# A minibinder along the strand and helix of PsbP

The surface that this binder covered on its target, the PsbP protein of the Chryseobacterium group, comprised a strand near the N-terminus, a helix near the C-terminus and the loops beside them. Every structure and binding outcome described here was computed, and none rests on an affinity measurement.

Target sequence: MQKICFFFALLIVNLGYGQSTNSIVQANLDYEPYCNVRFQYCVDYPKQLMTPEPESSNGDGRIFINQKNEETLRVFGRNNLDAEGRTISLKQQFDADLKSLAKNTATKITYQKRGKTFFVISGYKNGKIFYQKTILKNDAFAYAILQYDENERTVFDKVSTNIFKSFK

Starting binder, 87 residues: MTKEELLEFIKEQLEELIKNGALSEEDSNKILKEAKEIFSKVDSVFLVIAERNDKDLIMPFILEKGGKRRLLYFTYKDGKSKWEIIQ

The two are predicted to dock like this:
Amino acid sequence: MQKICFFFALLIVNLGYGQSTNSIVQANLDYEPYCNVRFQYCVDYPKQLMTPEPESSNGDGRIFINQKNEETLRVFGRNNLDAEGRTISLKQQFDADLKSLAKNTATKITYQKRGKTFFVISGYKNGKIFYQKTILKNDAFAYAILQYDENERTVFDKVSTNIFKSFK
Amino acid sequence: MTKEELLEFIKEQLEELIKNGALSEEDSNKILKEAKEIFSKVDSVFLVIAERNDKDLIMPFILEKGGKRRLLYFTYKDGKSKWEIIQ
Repeated sequence: MQKICFFFALLIVNLGYGQSTNSIVQANLDYEPYCNVRFQYCVDYPKQLMTPEPESSNGDGRIFINQKNEETLRVFGRNNLDAEGRTISLKQQFDADLKSLAKNTATKITYQKRGKTFFVISGYKNGKIFYQKTILKNDAFAYAILQYDENERTVFDKVSTNIFKSFK
Repeated sequence: MTKEELLEFIKEQLEELIKNGALSEEDSNKILKEAKEIFSKVDSVFLVIAERNDKDLIMPFILEKGGKRRLLYFTYKDGKSKWEIIQ
């Protein structure tokens, strides 16, 4: 149900739901997969809107930069173990991420949800819209974090849906 | 799409608005002239998406000049047209 829940949450956040809707006459974005071998997650990204930086030297993930040469999508994995080698649960990681984000006074969390194998957090950070989806799989956490300016909503609200649908 | 093909596509969308009574032929011709002028000043134009209803039209483009890319939004809403560069 992640696909349905994310799509519904995106529509609710836009507060434009239920207005006269436009029909898509043409859509030209070409999505390309990035699959991470080390942590075995994949995401589709729109080639026309962002450029991948080289994969990190330790193979954890990749950063994608926009036309303004700013980070717009970051994906990475990490082990679900603490410093003592104990397993970090999805709930523990969710609570920790919420606490870390809430420490920043420039951050406003507007949506959060934890499922059985994933959680999402979204809102505003440093004047940008952000969406985070974190998945627990294969004894690791996989992260996808998208950020964009409010004046980019026309394009990136739709892109966000496609990216997070593909993230698994 | 070439710039010429894109201008023809835009013309088709504006003609639908004229047919629906939402846009005058005079304003449609003005919008096409503006599009042609904007597109002539860049190396390439890429239409990201086109969305339309009976009255409104929204088209984000990527403009490229000298290896540098910028977003350009065209909106027609409430009888008003607007071109806006989003960097």

The binder's first strand paired with the target strand through backbone hydrogen bonds, while its second and third strands faced the target helix. Each variant was made from the working design, meaning the best binder up to that point, and all changes were to binder residues.

## The first strand and its neighbours

The first variant combined L47F, I49T and E51N. Binder L47 had touched target Q26 and made a backbone hydrogen bond to N28, while I49 lay against target I24, A27 and K158. Binder E51 had met target N22 and I24 and formed a salt bridge with K158. The modelled interaction became much weaker, with no reliable placement of the binder. Losing a charge pair and some hydrophobic surface together may have contributed.

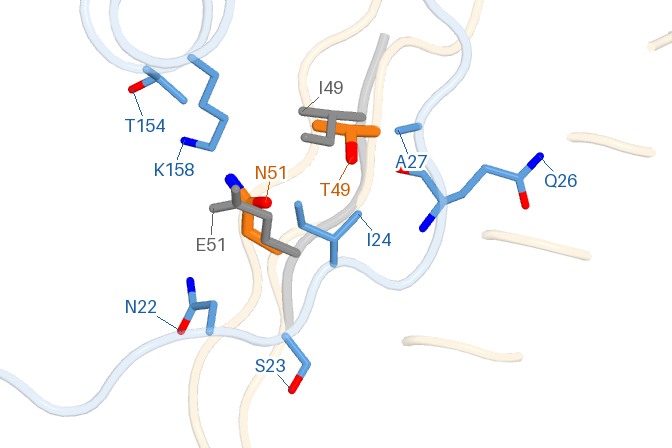
E51N and I49T overlaid on the earlier pose near target N22, I24 and K158, with old side chains gray, new ones orange and target residues blue. Here and below, any dashes link polar atoms that lie close in one sampled model; the text follows the consensus of the predictions, so the two can differ.

Next, L47F and I49T, on the strand facing target I24 and Q26, were combined with P60D, which replaced a second-strand proline resting on target V155. This variant was predicted to bind far worse. Its pose was too uncertain to interpret, and the cost could not be assigned to any one change.

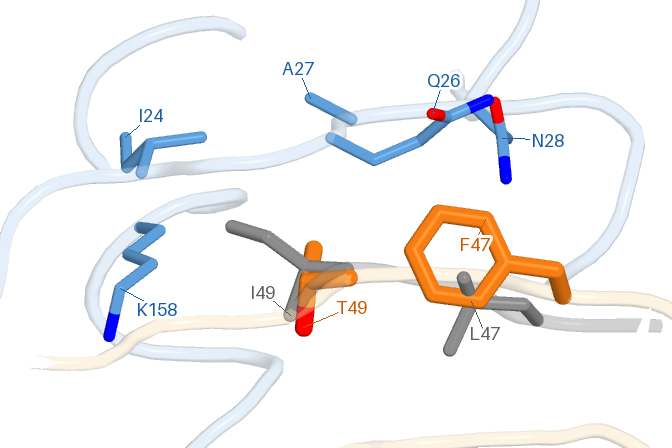
I49T and L47F overlaid on the earlier pose beside target I24, Q26 and A27.

E51W alone replaced the glutamate that paired with target K158 and touched N22 and I24. It came out behind in the prediction, leaving the starting design in place. No dependable contacts emerged, but a bulky indole may have fitted this partly polar site poorly.

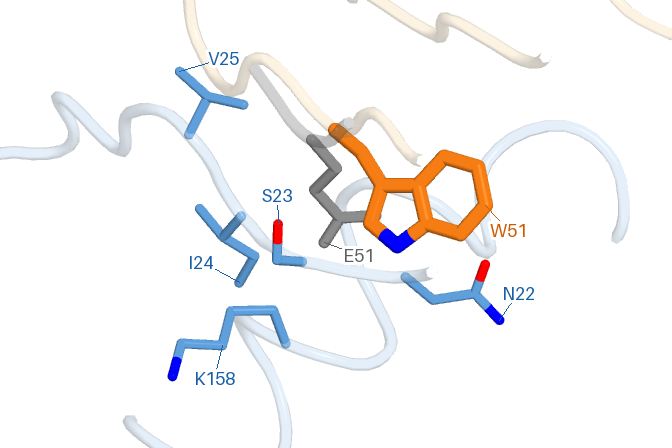
E51W with target N22, I24 and K158.

F46L, E51N and I58V came together. Binder F46 had contacted target N28 and Q48, E51 held its salt bridge, and I58 only grazed target N22 and T154. The modelled interaction got stronger, and this became the working design. Binder L46 kept target Q48, N51 hydrogen-bonded to target S23, and V58 settled against target T154.

The strand pairing also shifted: binder V48 bonded to the backbone of target A27 instead of N28, and binder A50 gained a backbone bond with target I24. The realignment may have helped, though no single change could be credited. The salt bridge was evidently dispensable in this combination.

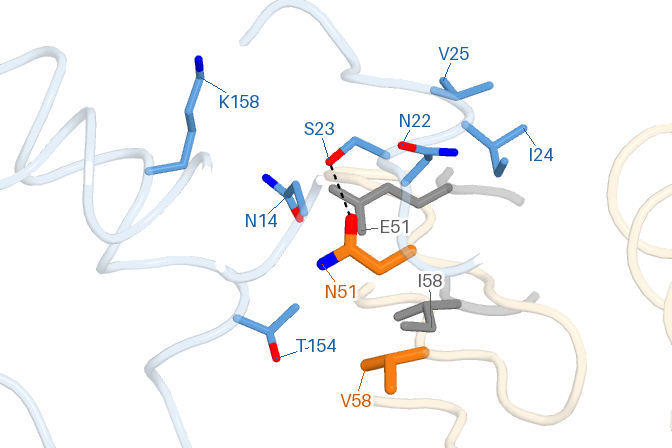
E51N and I58V with target S23, I24, T154 and K158.

I49A shortened an isoleucine that now leaned on target T154. The variant was predicted to bind worse and was dropped. Alanine only brushed target V25, Q26 and T154, and binder Y73 lost its hydrogen bond to the backbone of target E152. A methyl group was probably too small to fill the space between the target's strand and helix.

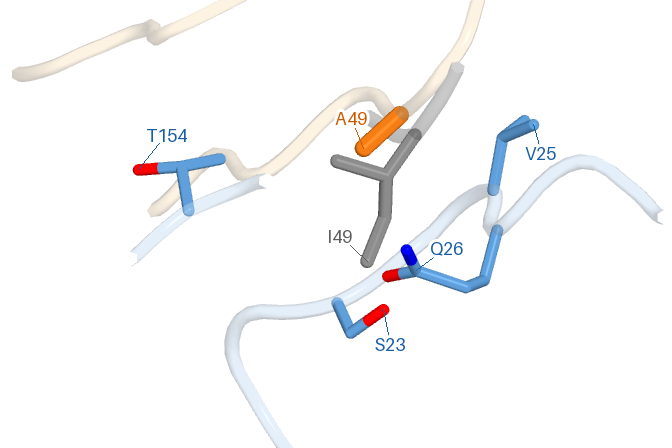
I49A with target V25, Q26 and T154.

## The tail and the face of the sheet

Q87K altered the binder's C-terminal residue, which had nestled among target N66, Q67, K68 and E152, hydrogen-bonding to E152 and the Q67 backbone. Predicted binding fell sharply, and no trustworthy pose remained. Glutamine can both donate and accept hydrogen bonds, whereas a lysine side chain only donates, and its charge may have been unwelcome beside target K68.

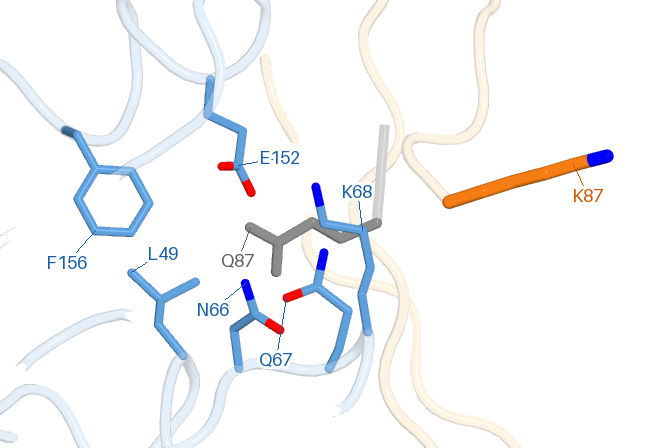
Q87K with target N66, Q67, K68 and E152.

Another variant carried L47K, R52K and P60E. Binder L47 had touched target V25, R52 had paired with the backbone of target N22 and contacted I24, and P60 had covered target T154 and V155. It finished far behind in the prediction, with its position unresolved. New charges beside two target valines were a plausible cause, since shielding a charge from water is costly.

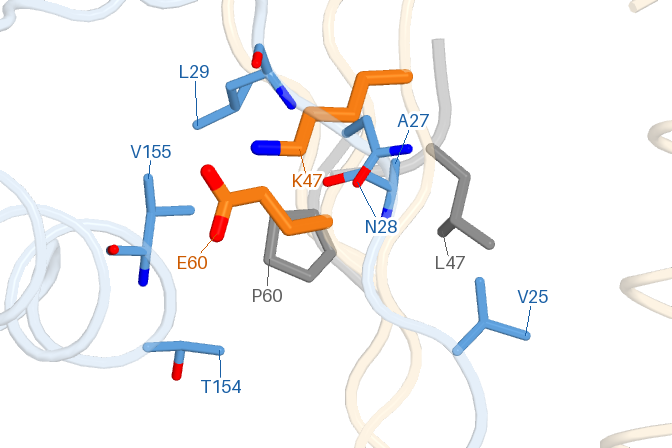
P60E and L47K overlaid on the earlier pose near target V25, T154 and V155.

F9M, R69S and Y73I spanned the binder's first helix and third strand. F9 had rested on target I24 and V25, while R69 touched target Q48 and bonded to the backbone of target K47. Y73 had lain against target T154 and V155, bonding to the backbone of E152 and V155. The modelled interaction weakened greatly, and the new contacts could not be read. The shorter side chains at 69 and 73 may have left those backbone groups without partners.

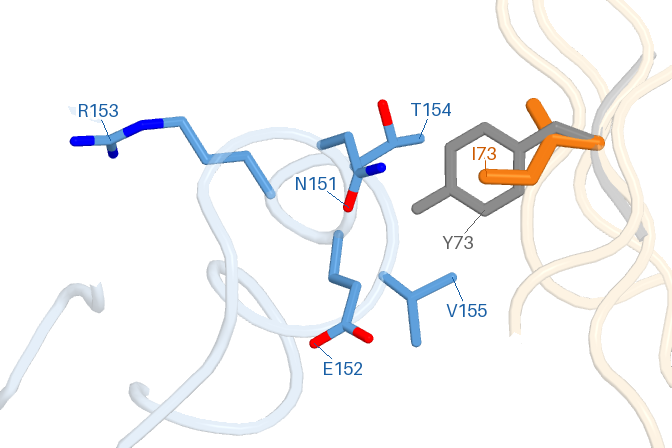
Y73I overlaid on the earlier pose beside target E152, T154 and V155.

P60D was then tried alone, exchanging the ring that sat on target T154 and V155 for a carboxylate. The result was predicted to bind much worse, and the binder could not be placed with confidence. In these surroundings, aspartate perhaps could not make up for the lost nonpolar contact.

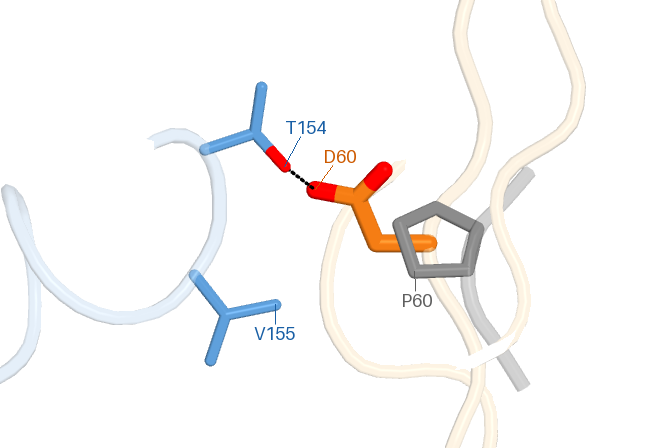
P60D with target T154 and V155.

I49Y, R69Q and Q87R followed. Binder I49 had touched target T154, R69 had reached target K47 and Q48, and Q87 had linked the target's Q67 loop with E152. This variant also fell far behind in the prediction, so the working design stood. No clear pose was available, though crowding at 49 or disrupted hydrogen bonds at 69 and 87 could have been responsible.

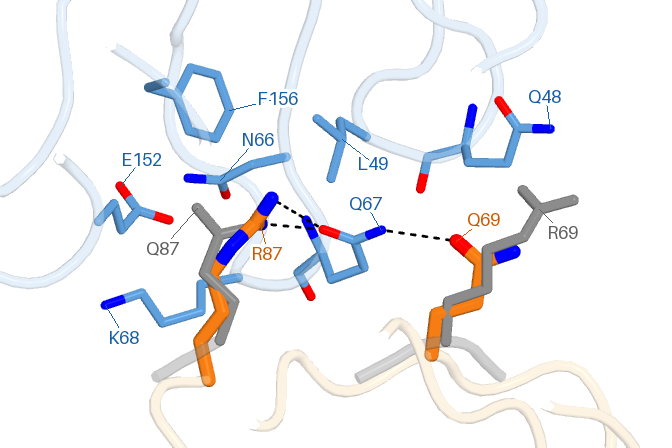
Q87R and R69Q with target Q48, Q67, K68 and E152.

## Between the target strand and helix

L47F and I49T returned, this time with Y73Q. Binder L47 had contacted target V25, I49 had contacted target T154, and Y73 had bonded to the backbone of target E152 and V155. The variant came out ahead in the prediction, and all three changes entered the working design. Binder F47 stayed on target V25, T49 kept target T154 while adding a hydrogen bond to the V25 backbone, and Q73 bonded to the backbone of target N151.

Threonine offers both a methyl group and a hydroxyl, which plausibly suited a spot between a side chain and exposed backbone. L47F and I49T had also appeared in two unfavorable variants, so their effect probably depended on the accompanying changes or the shifted strand pairing.

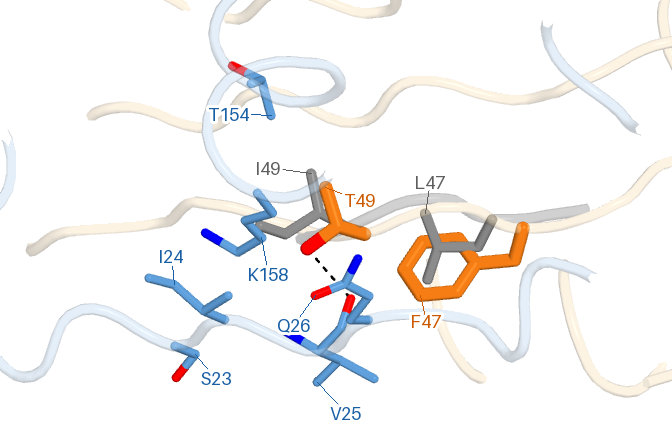
I49T and L47F with target V25, Q26 and T154.

R52F changed the end of the first strand, where arginine's backbone now paired with target S23. The modelled interaction got far weaker and yielded no credible pose. That backbone contact did not explain the loss, because phenylalanine could in principle have made it too.

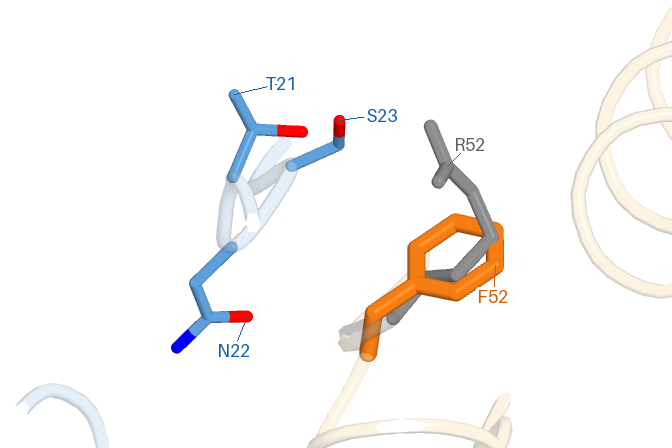
R52F overlaid on the earlier pose near target T21, N22 and S23.

V58N put an amide in place of the valine lying against target T154. The variant was predicted to bind far worse, even though asparagine kept the contact and added a hydrogen bond to T154. The new bond may not have repaid the cost of stripping water from the amide, and asparagine also favors strands less than valine does.

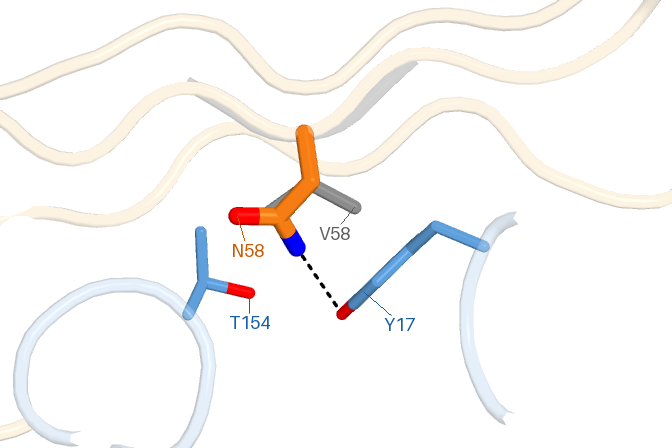
V58N with target Y17 and T154.

V48L, R70T and I86K were made together. Binder V48 had paired with the backbone of target A27 and touched V155, R70 had no lasting target contact, and I86 had rested on target E152. The prediction put this variant well behind, with no settled pose, and it too was discarded. Leucine may have crowded target V155, but its effect could not be separated from the others.

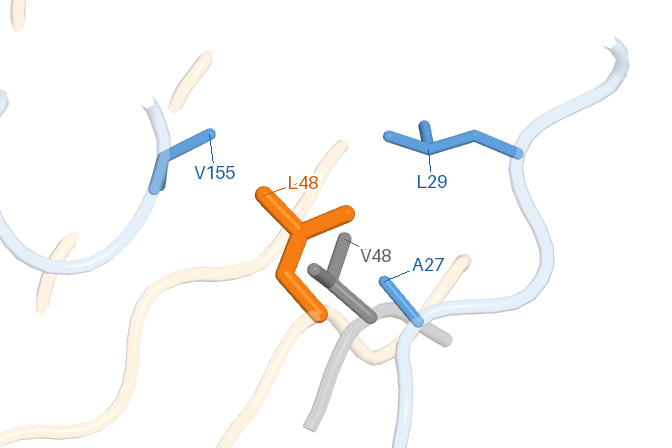
V48L with target A27, L29 and V155.

P60D was tried on the current working design, where proline still lay against target T154 and V155. This time the variant was predicted to bind better, and the change was kept. Aspartate hydrogen-bonded to target T154 while staying against V155. Along the first strand, binder T49, N51 and R52 gained contacts with target Q26, I24 and S23, respectively.

Only L47F, I49T and Y73Q distinguished this variant from the earlier one that tested P60D alone. Together they reversed its predicted effect, perhaps by giving the carboxylate the room or the angle to reach the hydroxyl of target T154.

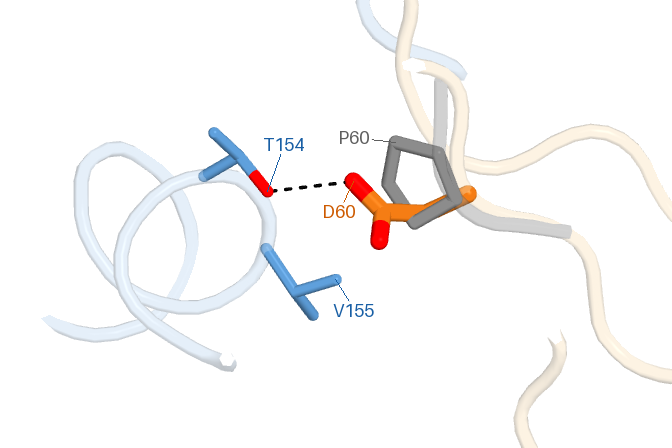
P60D beside target T154 and V155.

F9L, A50V and I86G involved both ends of the interface. Binder F9 had touched target V25, A50 had paired with that residue's backbone, and I86 had covered target N151 and E152. The modelled interaction became much weaker, and the changes were dropped. With no reliable pose, the candidate causes were less cover for target V25, crowding at binder position 50 and a looser tail.

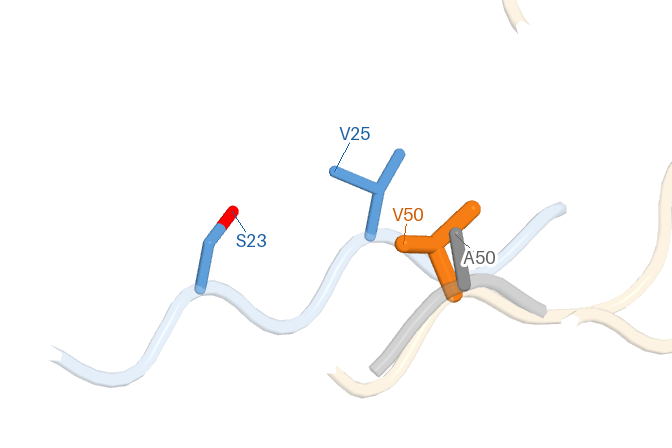
A50V overlaid on the earlier pose near target S23 and V25.

## The interface as a whole

The best design carried F46L, L47F, I49T, E51N, I58V, P60D and Y73Q. It was predicted to bind far better than the starting design, and its interface was modelled with confidence.

Its sequence: MTKEELLEFIKEQLEELIKNGALSEEDSNKILKEAKEIFSKVDSVLFVTANRNDKDLVMDFILEKGGKRRLLQFTYKDGKSKWEIIQ

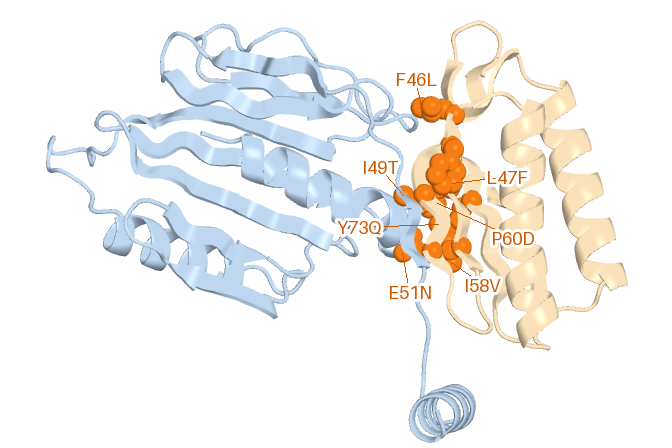
The whole final complex, with the target pale blue, the binder pale orange and side chains that differ from the start as orange spheres.

The predictions favored a binder strand paired with the target's, with binder V48, A50 and R52 bonding to the backbone of target A27, V25 and S23. Nonpolar side chains surrounded this pairing: binder F9 and F47 on target V25, V48 and L71 on target V155, V58 on target T154, and L46 and I62 on target Q48.

They also favored polar groups with partners in reach: binder R69, Q73 and Q87 at the backbone of target K47, N151 and Q67, along with compact threonine and asparagine at binder positions 49 and 51. Aspartate at 60 helped only once F47, T49 and Q73 were present.

The single changes to avoid, by these predictions, were alanine at 49, large aromatics at 51 or 52, asparagine at 58 and lysine at 87. An added hydrogen bond did not guarantee a gain, and each side chain had to suit its binder neighbours as well as the target.